Side-chain swaps in a nanobody against an actinomycete phosphopantetheine-binding protein

The nanobody covered a mostly helical face of its target, a phosphopantetheine-binding protein from Actinomycetes. Leucines and valines made this surface largely hydrophobic, with acidic residues among and around them. Structures and outcomes were computed rather than measured, with each binding change reflecting a model's assessment of the variant's interface.

Target sequence: MEAYPVAGVSWERFAEVLEPYMSRLTGGISRQTELEAAGLDSLSLVELVVVIETEWDVELPLDALNWDTFATAGTLFDAVTGVVARAK

Starting nanobody: QVQLVESGGGLVQAGDSLRLSCAASGLTLSGYFVGWFRQAPGREREFVASITSSGRPFYGTDSVKGRFAISRDNAKNTMYLQMNSLKPEDTAVYYCAAFEPYGGVLLYRYWGQGTQVTVSS

Here is the predicted structure of the unmutated complex.
């Protein structure tokens, strides 16, 4: 139920893409998961951007590439779905 | 054989400027994610700046934004980092990098050998 897509971006696939970077997370990824606390740092943030842009064939705008957007899995998911929706 | 070669580092005083270059061979920079990272002794490597294929820059922190400017010359297959108003906290080895994603993961990470930037107070 919770994994239904937004703008063609499934939460399940989005969570799979994040998982390699969540080195300190001891449970499942949720919208409230704080990415930096879960293991995301400056280098892995950039690596994650590269993977996201390739996976959904988008270019994240400059004003979305900041720690406010990357605060939680939820804020990042909403930013990605918004960009994908506009590209369609 | 992919090679990324940084140059332009050195010892400067606070407030000075430096321009770093990253020359690439074995790959075309405009076809990859490319950017600059830095690492100070005892610290983790951190993101500084990148430039998209369309020429849009991205900067890692507000303290870098406005002082540093990334650019690319596709004809020379070379990326540049202009560093102005340098501060002692900018002291680090600066690396250029190119990343190749595939299948939802990062397949390859290409790194240069680095160029030292030292800013004395």
């Amino acid at each position: 139920m919770e994994a239904y897509p937004v703008a063609g971006v499934s939460w399940e696939r989005f969570a799979e893409v994040l998982e390699p970077y969540m080195s300190r997370l001891t449970g499942g990824i949720s919208r409230q998961t704080e990415l930096e606390a879960a293991g995301l740092d400056s280098l892995s943030l950039v690596e994650l951007v590269v993977v996201i842009e390739t996976e959904w064939d988008v270019e994240l705008p400059l004003d979305a590439l900041n720690w406010d957007t990357f605060a939680t899995a939820g804020t990042l998911f909403d930013a990605v779905t918004g960009v994908v929706a506009r590209a369609k | 054989q992919v090679q990324l070669v940084e140059s332009g580092g050195g010892l400067v005083q606070a407030g000075d400027s430096l321009r770093l270059s990253c020359a690439a061979s074995g790959l075309t920079l405009s076809g990859y994610f490319v950017g600059w990272f830095r690492q100070a002794p005892g610290r983790e490597r951190e993101f500084v700046a990148s430039i998209t294929s369309s020429g849009r820059p991205f900067y890692g922190t507000d303290s870098v934004k406005g002082r540093f400017a990334i650019s690319r010359d596709n004809a020379k297959n070379t990326m540049y980092l202009q560093m102005n108003s340098l501060k002692p906290e900018d002291t680090a080895v600066y690396y250029c990098a190119a990343f190749e994603p595939y299948g939802g993961v990062l397949l390859y990470r290409y790194w240069g050998q680095g160029t030292q930037v030292t800013v004395s107070s």

Numbering is sequential along each chain and follows no antibody scheme. Each candidate was made from, and compared with, the working design, meaning the best one up to that point.

(1) The CDR1 swap F33L underperformed the starting design in silico. The binder's Phe33 had rested against target Val46 and Val50, whereas the leucine variant could not be placed reliably on the target. Leucine is also hydrophobic, so the ring's size or flat shape may have mattered.

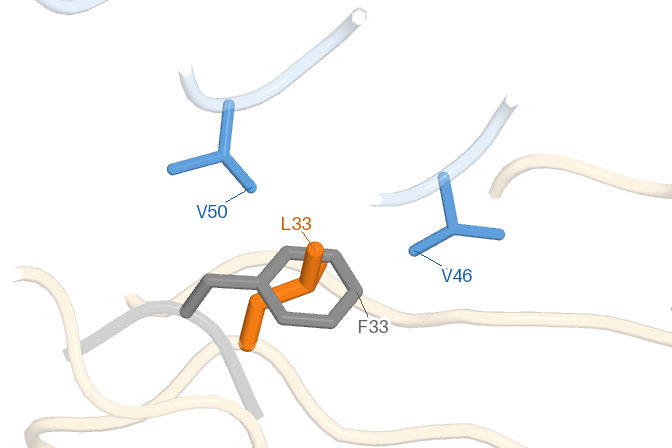
F33L beside target Val46 and Val50, with the old side chain in gray, the new one in orange and target residues in blue. In every panel, a dashed line is a polar contact in that particular model; the discussion ignores those that don't recur across predictions.

(2) R56L, in CDR2, was predicted to bind more weakly. The binder's Arg56 had only grazed target Glu59, Pro61 and Leu62, and the variant's position was uncertain. Losing a long, positive side chain near an acidic loop was a plausible cost.

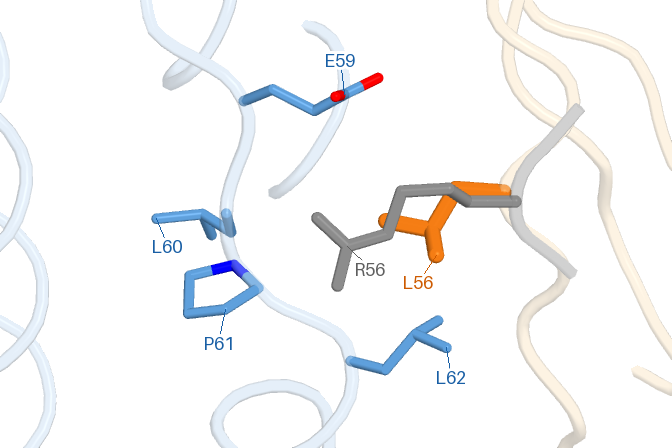
R56L, overlaid on the earlier design's pose, with target Glu59, Leu60, Pro61 and Leu62.

(3) The calculation disfavored G103P in CDR3. The binder's Gly103 had made marginal contact with target Arg13, and no dependable binding mode emerged with proline. Proline may have ruled out a backbone shape that glycine allowed.

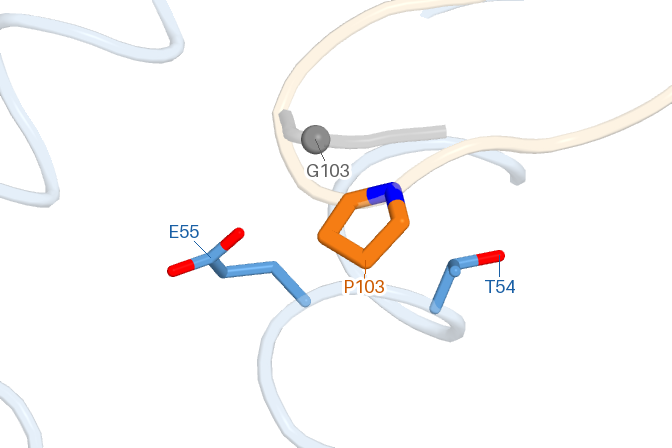
G103P with target Thr54 and Glu55.

(4) F33A/F58Y, spanning CDR1 and CDR2, underperformed in silico. The binder's Phe33 had covered target Val46 and Val50, and its Phe58 had met Leu45 and Leu65. The swaps removed one ring and added a hydroxyl to the other, leaving the complex poorly defined. Their effects could not be separated, although the first candidate had also fared poorly without Phe33.

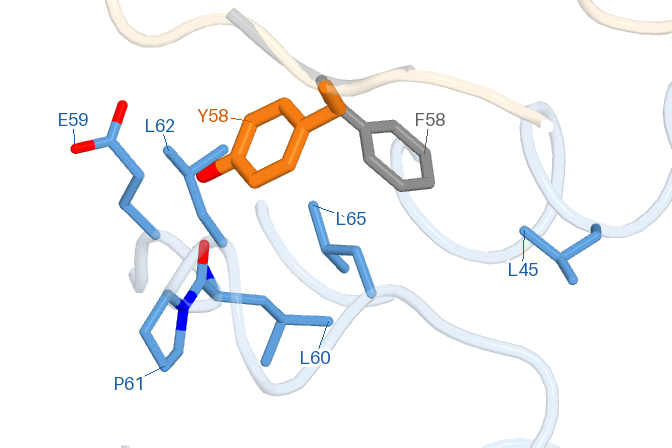
F58Y, overlaid on the earlier design's pose, with target Leu45, Glu59, Leu60, Pro61, Leu62 and Leu65.

(5) Weaker binding was predicted for R109D in CDR3. The binder's Arg109 had lain against target Glu47 and formed a salt bridge with it, while the aspartate variant had no reliable placement. A negative charge facing that glutamate would probably be repelled.

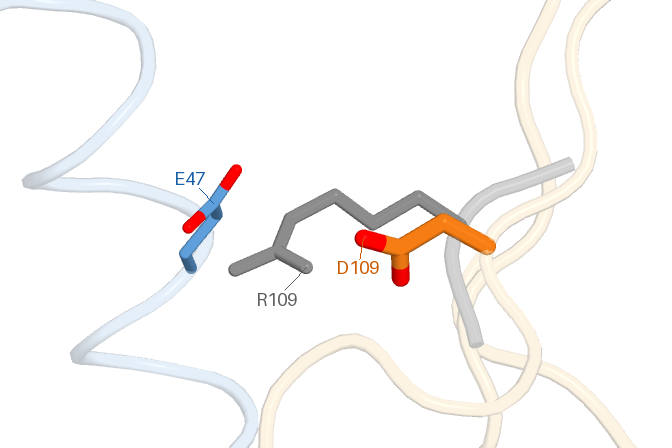
R109D, overlaid on the earlier design's pose, with target Glu47.

(6) The CDR2 pair T52V/P57R was disfavored by the calculation. The binder's Thr52 had brushed target Glu59, and its Pro57 had brushed Leu62. The swaps removed a hydroxyl near an acid and replaced a rigid residue with a charged one. The resulting complex was too uncertain to implicate either.

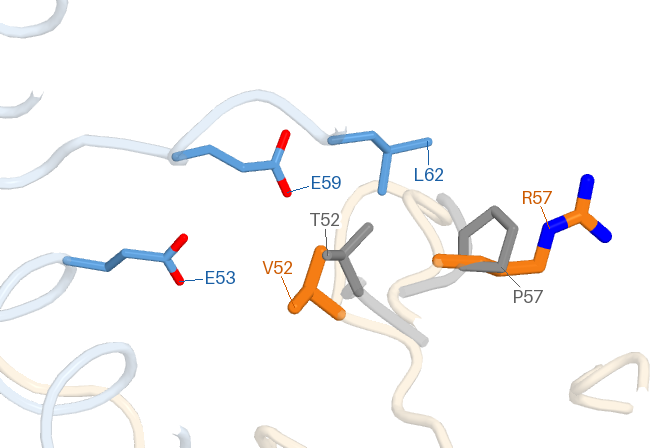
T52V/P57R, overlaid on the earlier design's pose, with target Glu53, Glu59 and Leu62.

(7) F99V, in CDR3, underperformed in silico. The binder's Phe99 had leaned on target Glu47, and with valine the model found no convincing arrangement. The smaller side chain may have left the interface underfilled.

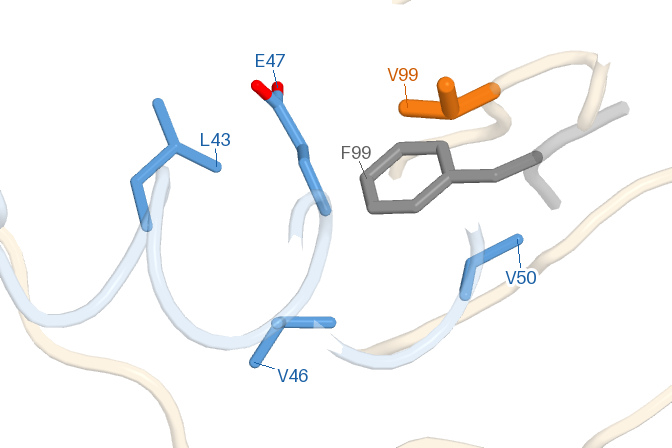
F99V with target Leu43, Val46, Glu47 and Val50.

(8) F99Y was predicted to bind more weakly. Tyrosine retained the ring that had met target Glu47, yet this complex was also ill defined. The site may have lacked room, or a polar partner, for the added hydroxyl.

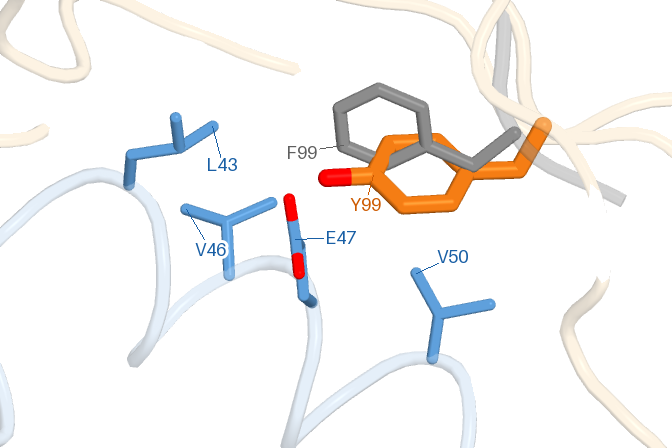
F99Y, overlaid on the earlier design's pose, with target Leu43, Val46, Glu47 and Val50.

(9) R109T outperformed the starting design in silico by a wide margin and became the working design. The salt bridge to target Glu47 disappeared, and the binder's Thr109 made no lasting contact with the target. The gains lay in CDR2, where Arg56 hydrogen-bonded to the backbone of target Leu62 and Phe58 reached Asp63 and Ala64. A small, neutral residue may have let the nanobody settle differently, without the repulsion expected from aspartate.

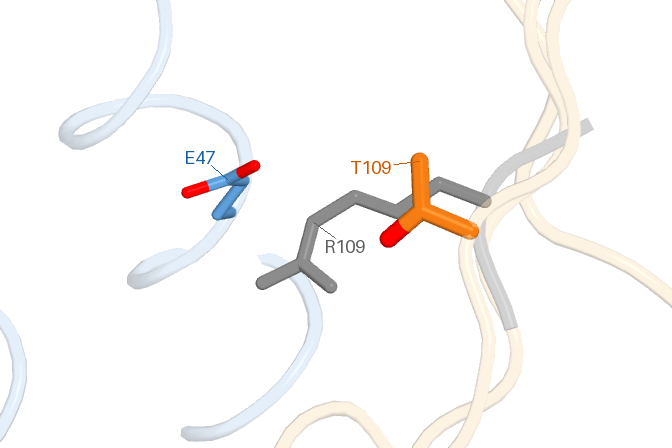
R109T with target Glu47.

(10) F58W/V105P, in CDR2 and CDR3, was predicted to bind more tightly and was carried forward. The binder's Phe58 had lain along target residues Leu62 to Leu65. The larger Trp58 kept Leu62 and Leu65 but exchanged Asp63 and Ala64 for the hydrophobic Leu45, Val46 and Val49. Val105 had skimmed target Val51, whereas Pro105 sat against Val17, and the binder's Leu107 gained Glu47, Val50 and Val51.

Backbone hydrogen bonds from the binder's Tyr59 to target Asp63 and Leu65 were lost, as was the bond from Arg56 to Leu62. Broader nonpolar contact apparently outweighed these losses, though neither swap was tested alone.

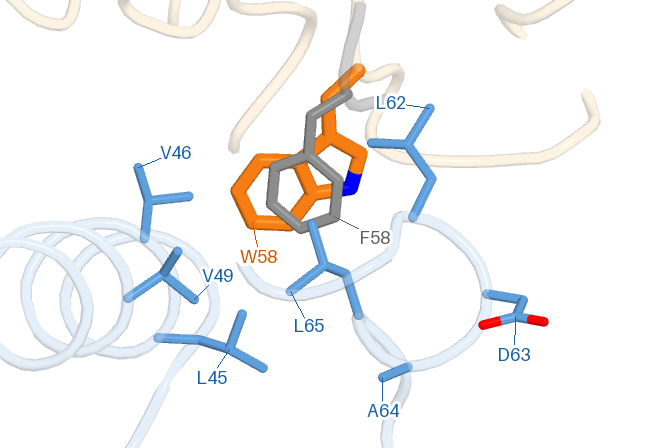
F58W with target Leu45, Val46, Val49, Leu62, Asp63, Ala64 and Leu65.

(11) The calculation strongly disfavored F99H. In the working design, the binder's Phe99 nestled among target Leu43, Val46, Glu47 and Val50, but the histidine variant could not be positioned with confidence. A smaller, polar ring was probably a poor match for this mostly nonpolar site.

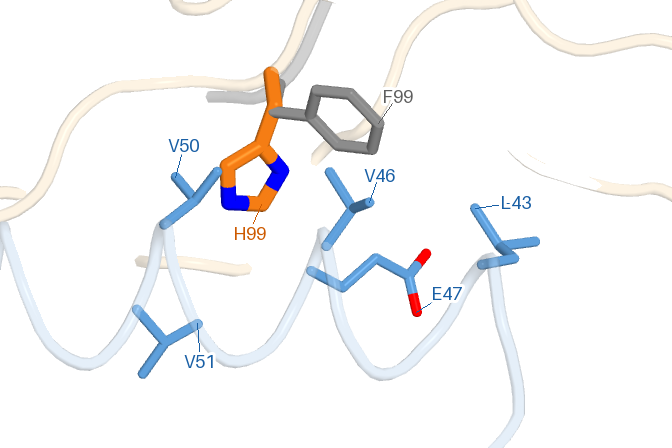
F99H, overlaid on the earlier design's pose, with target Leu43, Val46, Glu47, Val50 and Val51.

(12) R56T was predicted to bind much more weakly. The binder's Arg56 had pressed against target Leu62, which threonine scarcely reached. Together with R56L, this suggested that arginine's length, its charge or both were useful beside the acidic loop.

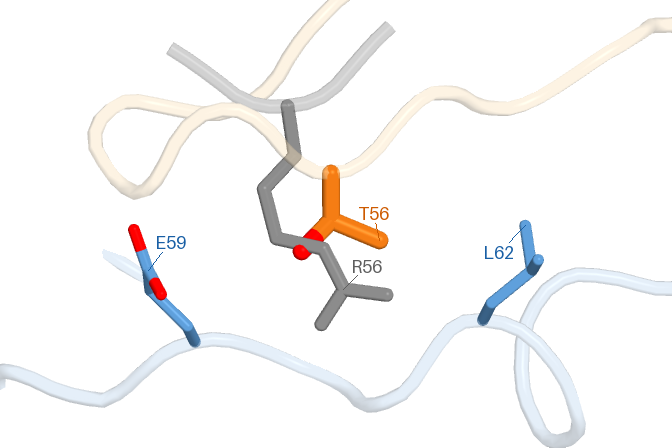
R56T with target Glu59 and Leu62.

(13) F99W fell far short of the working design in silico. Phenylalanine's fit against target Leu43, Val46, Glu47 and Val50 gave way to an unresolved binding mode. Tryptophan was perhaps too bulky. With smaller, larger and more polar replacements all disfavored, the site appeared to select for both shape and nonpolar character.

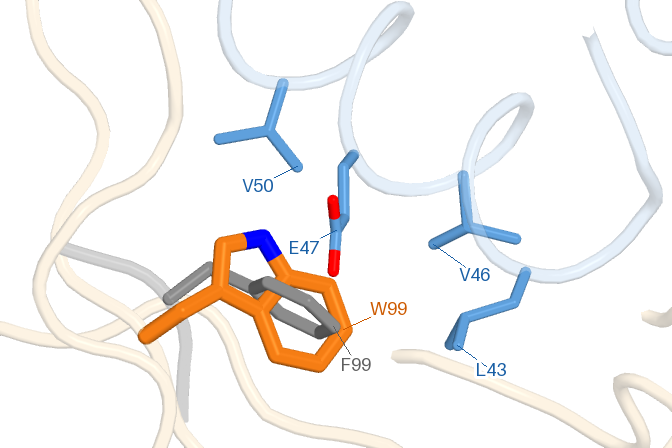
F99W, overlaid on the earlier design's pose, with target Leu43, Val46, Glu47 and Val50.

(14) P57V, in CDR2, was favored by the calculation and joined the working design. Like the proline, the binder's Val57 made only glancing contact with target Leu62, but neighboring Arg56 gained contact with Leu65. The benefit was probably indirect, perhaps through a small adjustment of the loop.

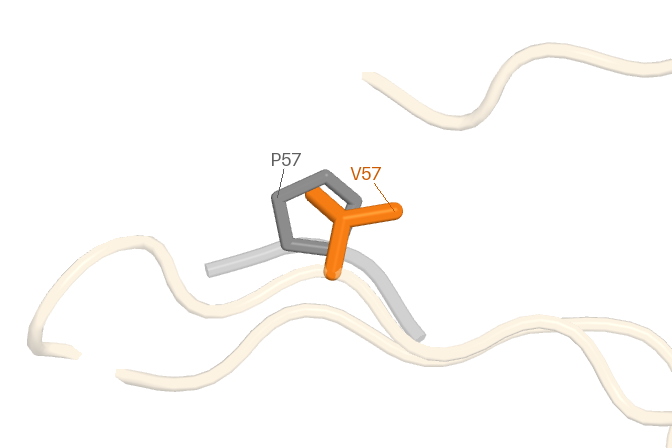
P57V, with no target residue close enough to be drawn.

(15) The CDR3 pair L106R/L107V underperformed in silico. The binder's Leu106 no longer had a persistent target contact, and Arg106 only grazed target Pro20 and Val51. Val107 retained leucine's contacts with Glu47, Val50 and Val51. Elsewhere, the binder's Arg56 gained a salt bridge to Glu59 but lost Leu65, Thr109 gained a hydrogen bond to Glu47, and Thr52 lost one to Glu59. These mixed changes did not clearly explain the result or single out either swap.

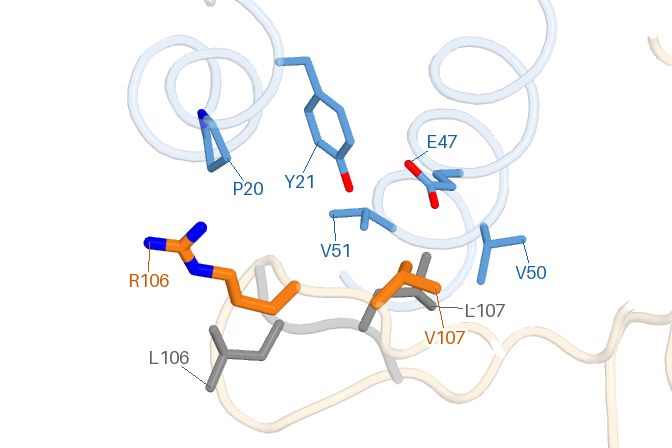
L106R/L107V with target Pro20, Tyr21, Glu47, Val50 and Val51.

(16) G104L, in CDR3, left predicted binding essentially unchanged and was not kept. The binder's Gly104 had lightly touched target Arg13 and Glu55. Leu104 formed a backbone hydrogen bond to Arg13 and lay against Val51, Thr54 and Glu55, but the binder's Pro101 lost contact with Val50. The gains and the loss may have offset each other.

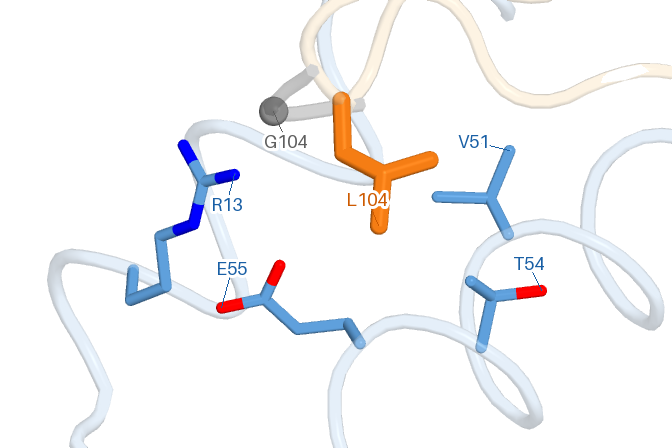
G104L with target Arg13, Val51, Thr54 and Glu55.

The best design overall was candidate 14, carrying P57V/F58W/V105P/R109T. It far outperformed the starting nanobody in silico, and its interface was modelled with confidence.

Final nanobody: QVQLVESGGGLVQAGDSLRLSCAASGLTLSGYFVGWFRQAPGREREFVASITSSGRVWYGTDSVKGRFAISRDNAKNTMYLQMNSLKPEDTAVYYCAAFEPYGGPLLYTYWGQGTQVTVSS

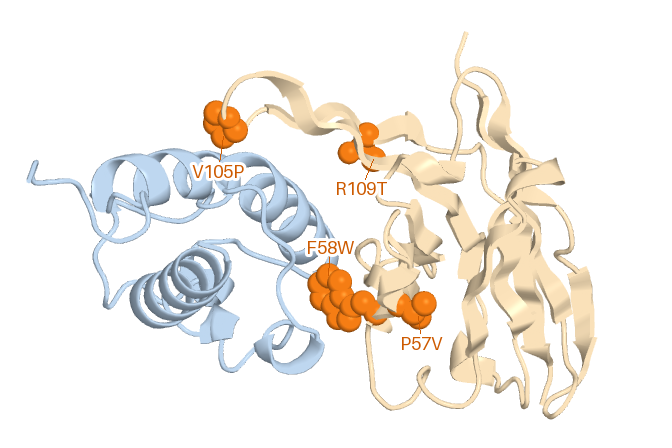
The whole final complex, with the target in pale blue, the binder in pale orange and side chains that differ from the start as orange spheres.

Overall, the predictions favored close nonpolar coverage of the target's helical face. The binder's Phe33 and Phe99 covered target Val46 and Val50, while Trp58 spanned Leu45, Val46, Val49, Leu62 and Leu65. Leu107, Pro101 and Pro105 extended the coverage to target Val51, Thr54 and Val17, although Trp58 and Pro105 were favored only as a pair. The framework residues Phe37, Phe47 and Trp111, which were never varied, met the target around Ser42, Leu43 and Val46.

At the acidic edge, the calculation favored a long, positive side chain at binder position 56. The final Arg56 formed a salt bridge with target Glu53 and a hydrogen bond to the backbone of Leu60, while the binder's Thr52 and Ser54 hydrogen-bonded to Glu59. Valine was preferred to proline at position 57, and neutral threonine to either charged residue tried at 109, even at the cost of a salt bridge. The predictions argued against shrinking Phe33, replacing Phe99, shortening Arg56, putting proline at 103 or placing an acid opposite target Glu47.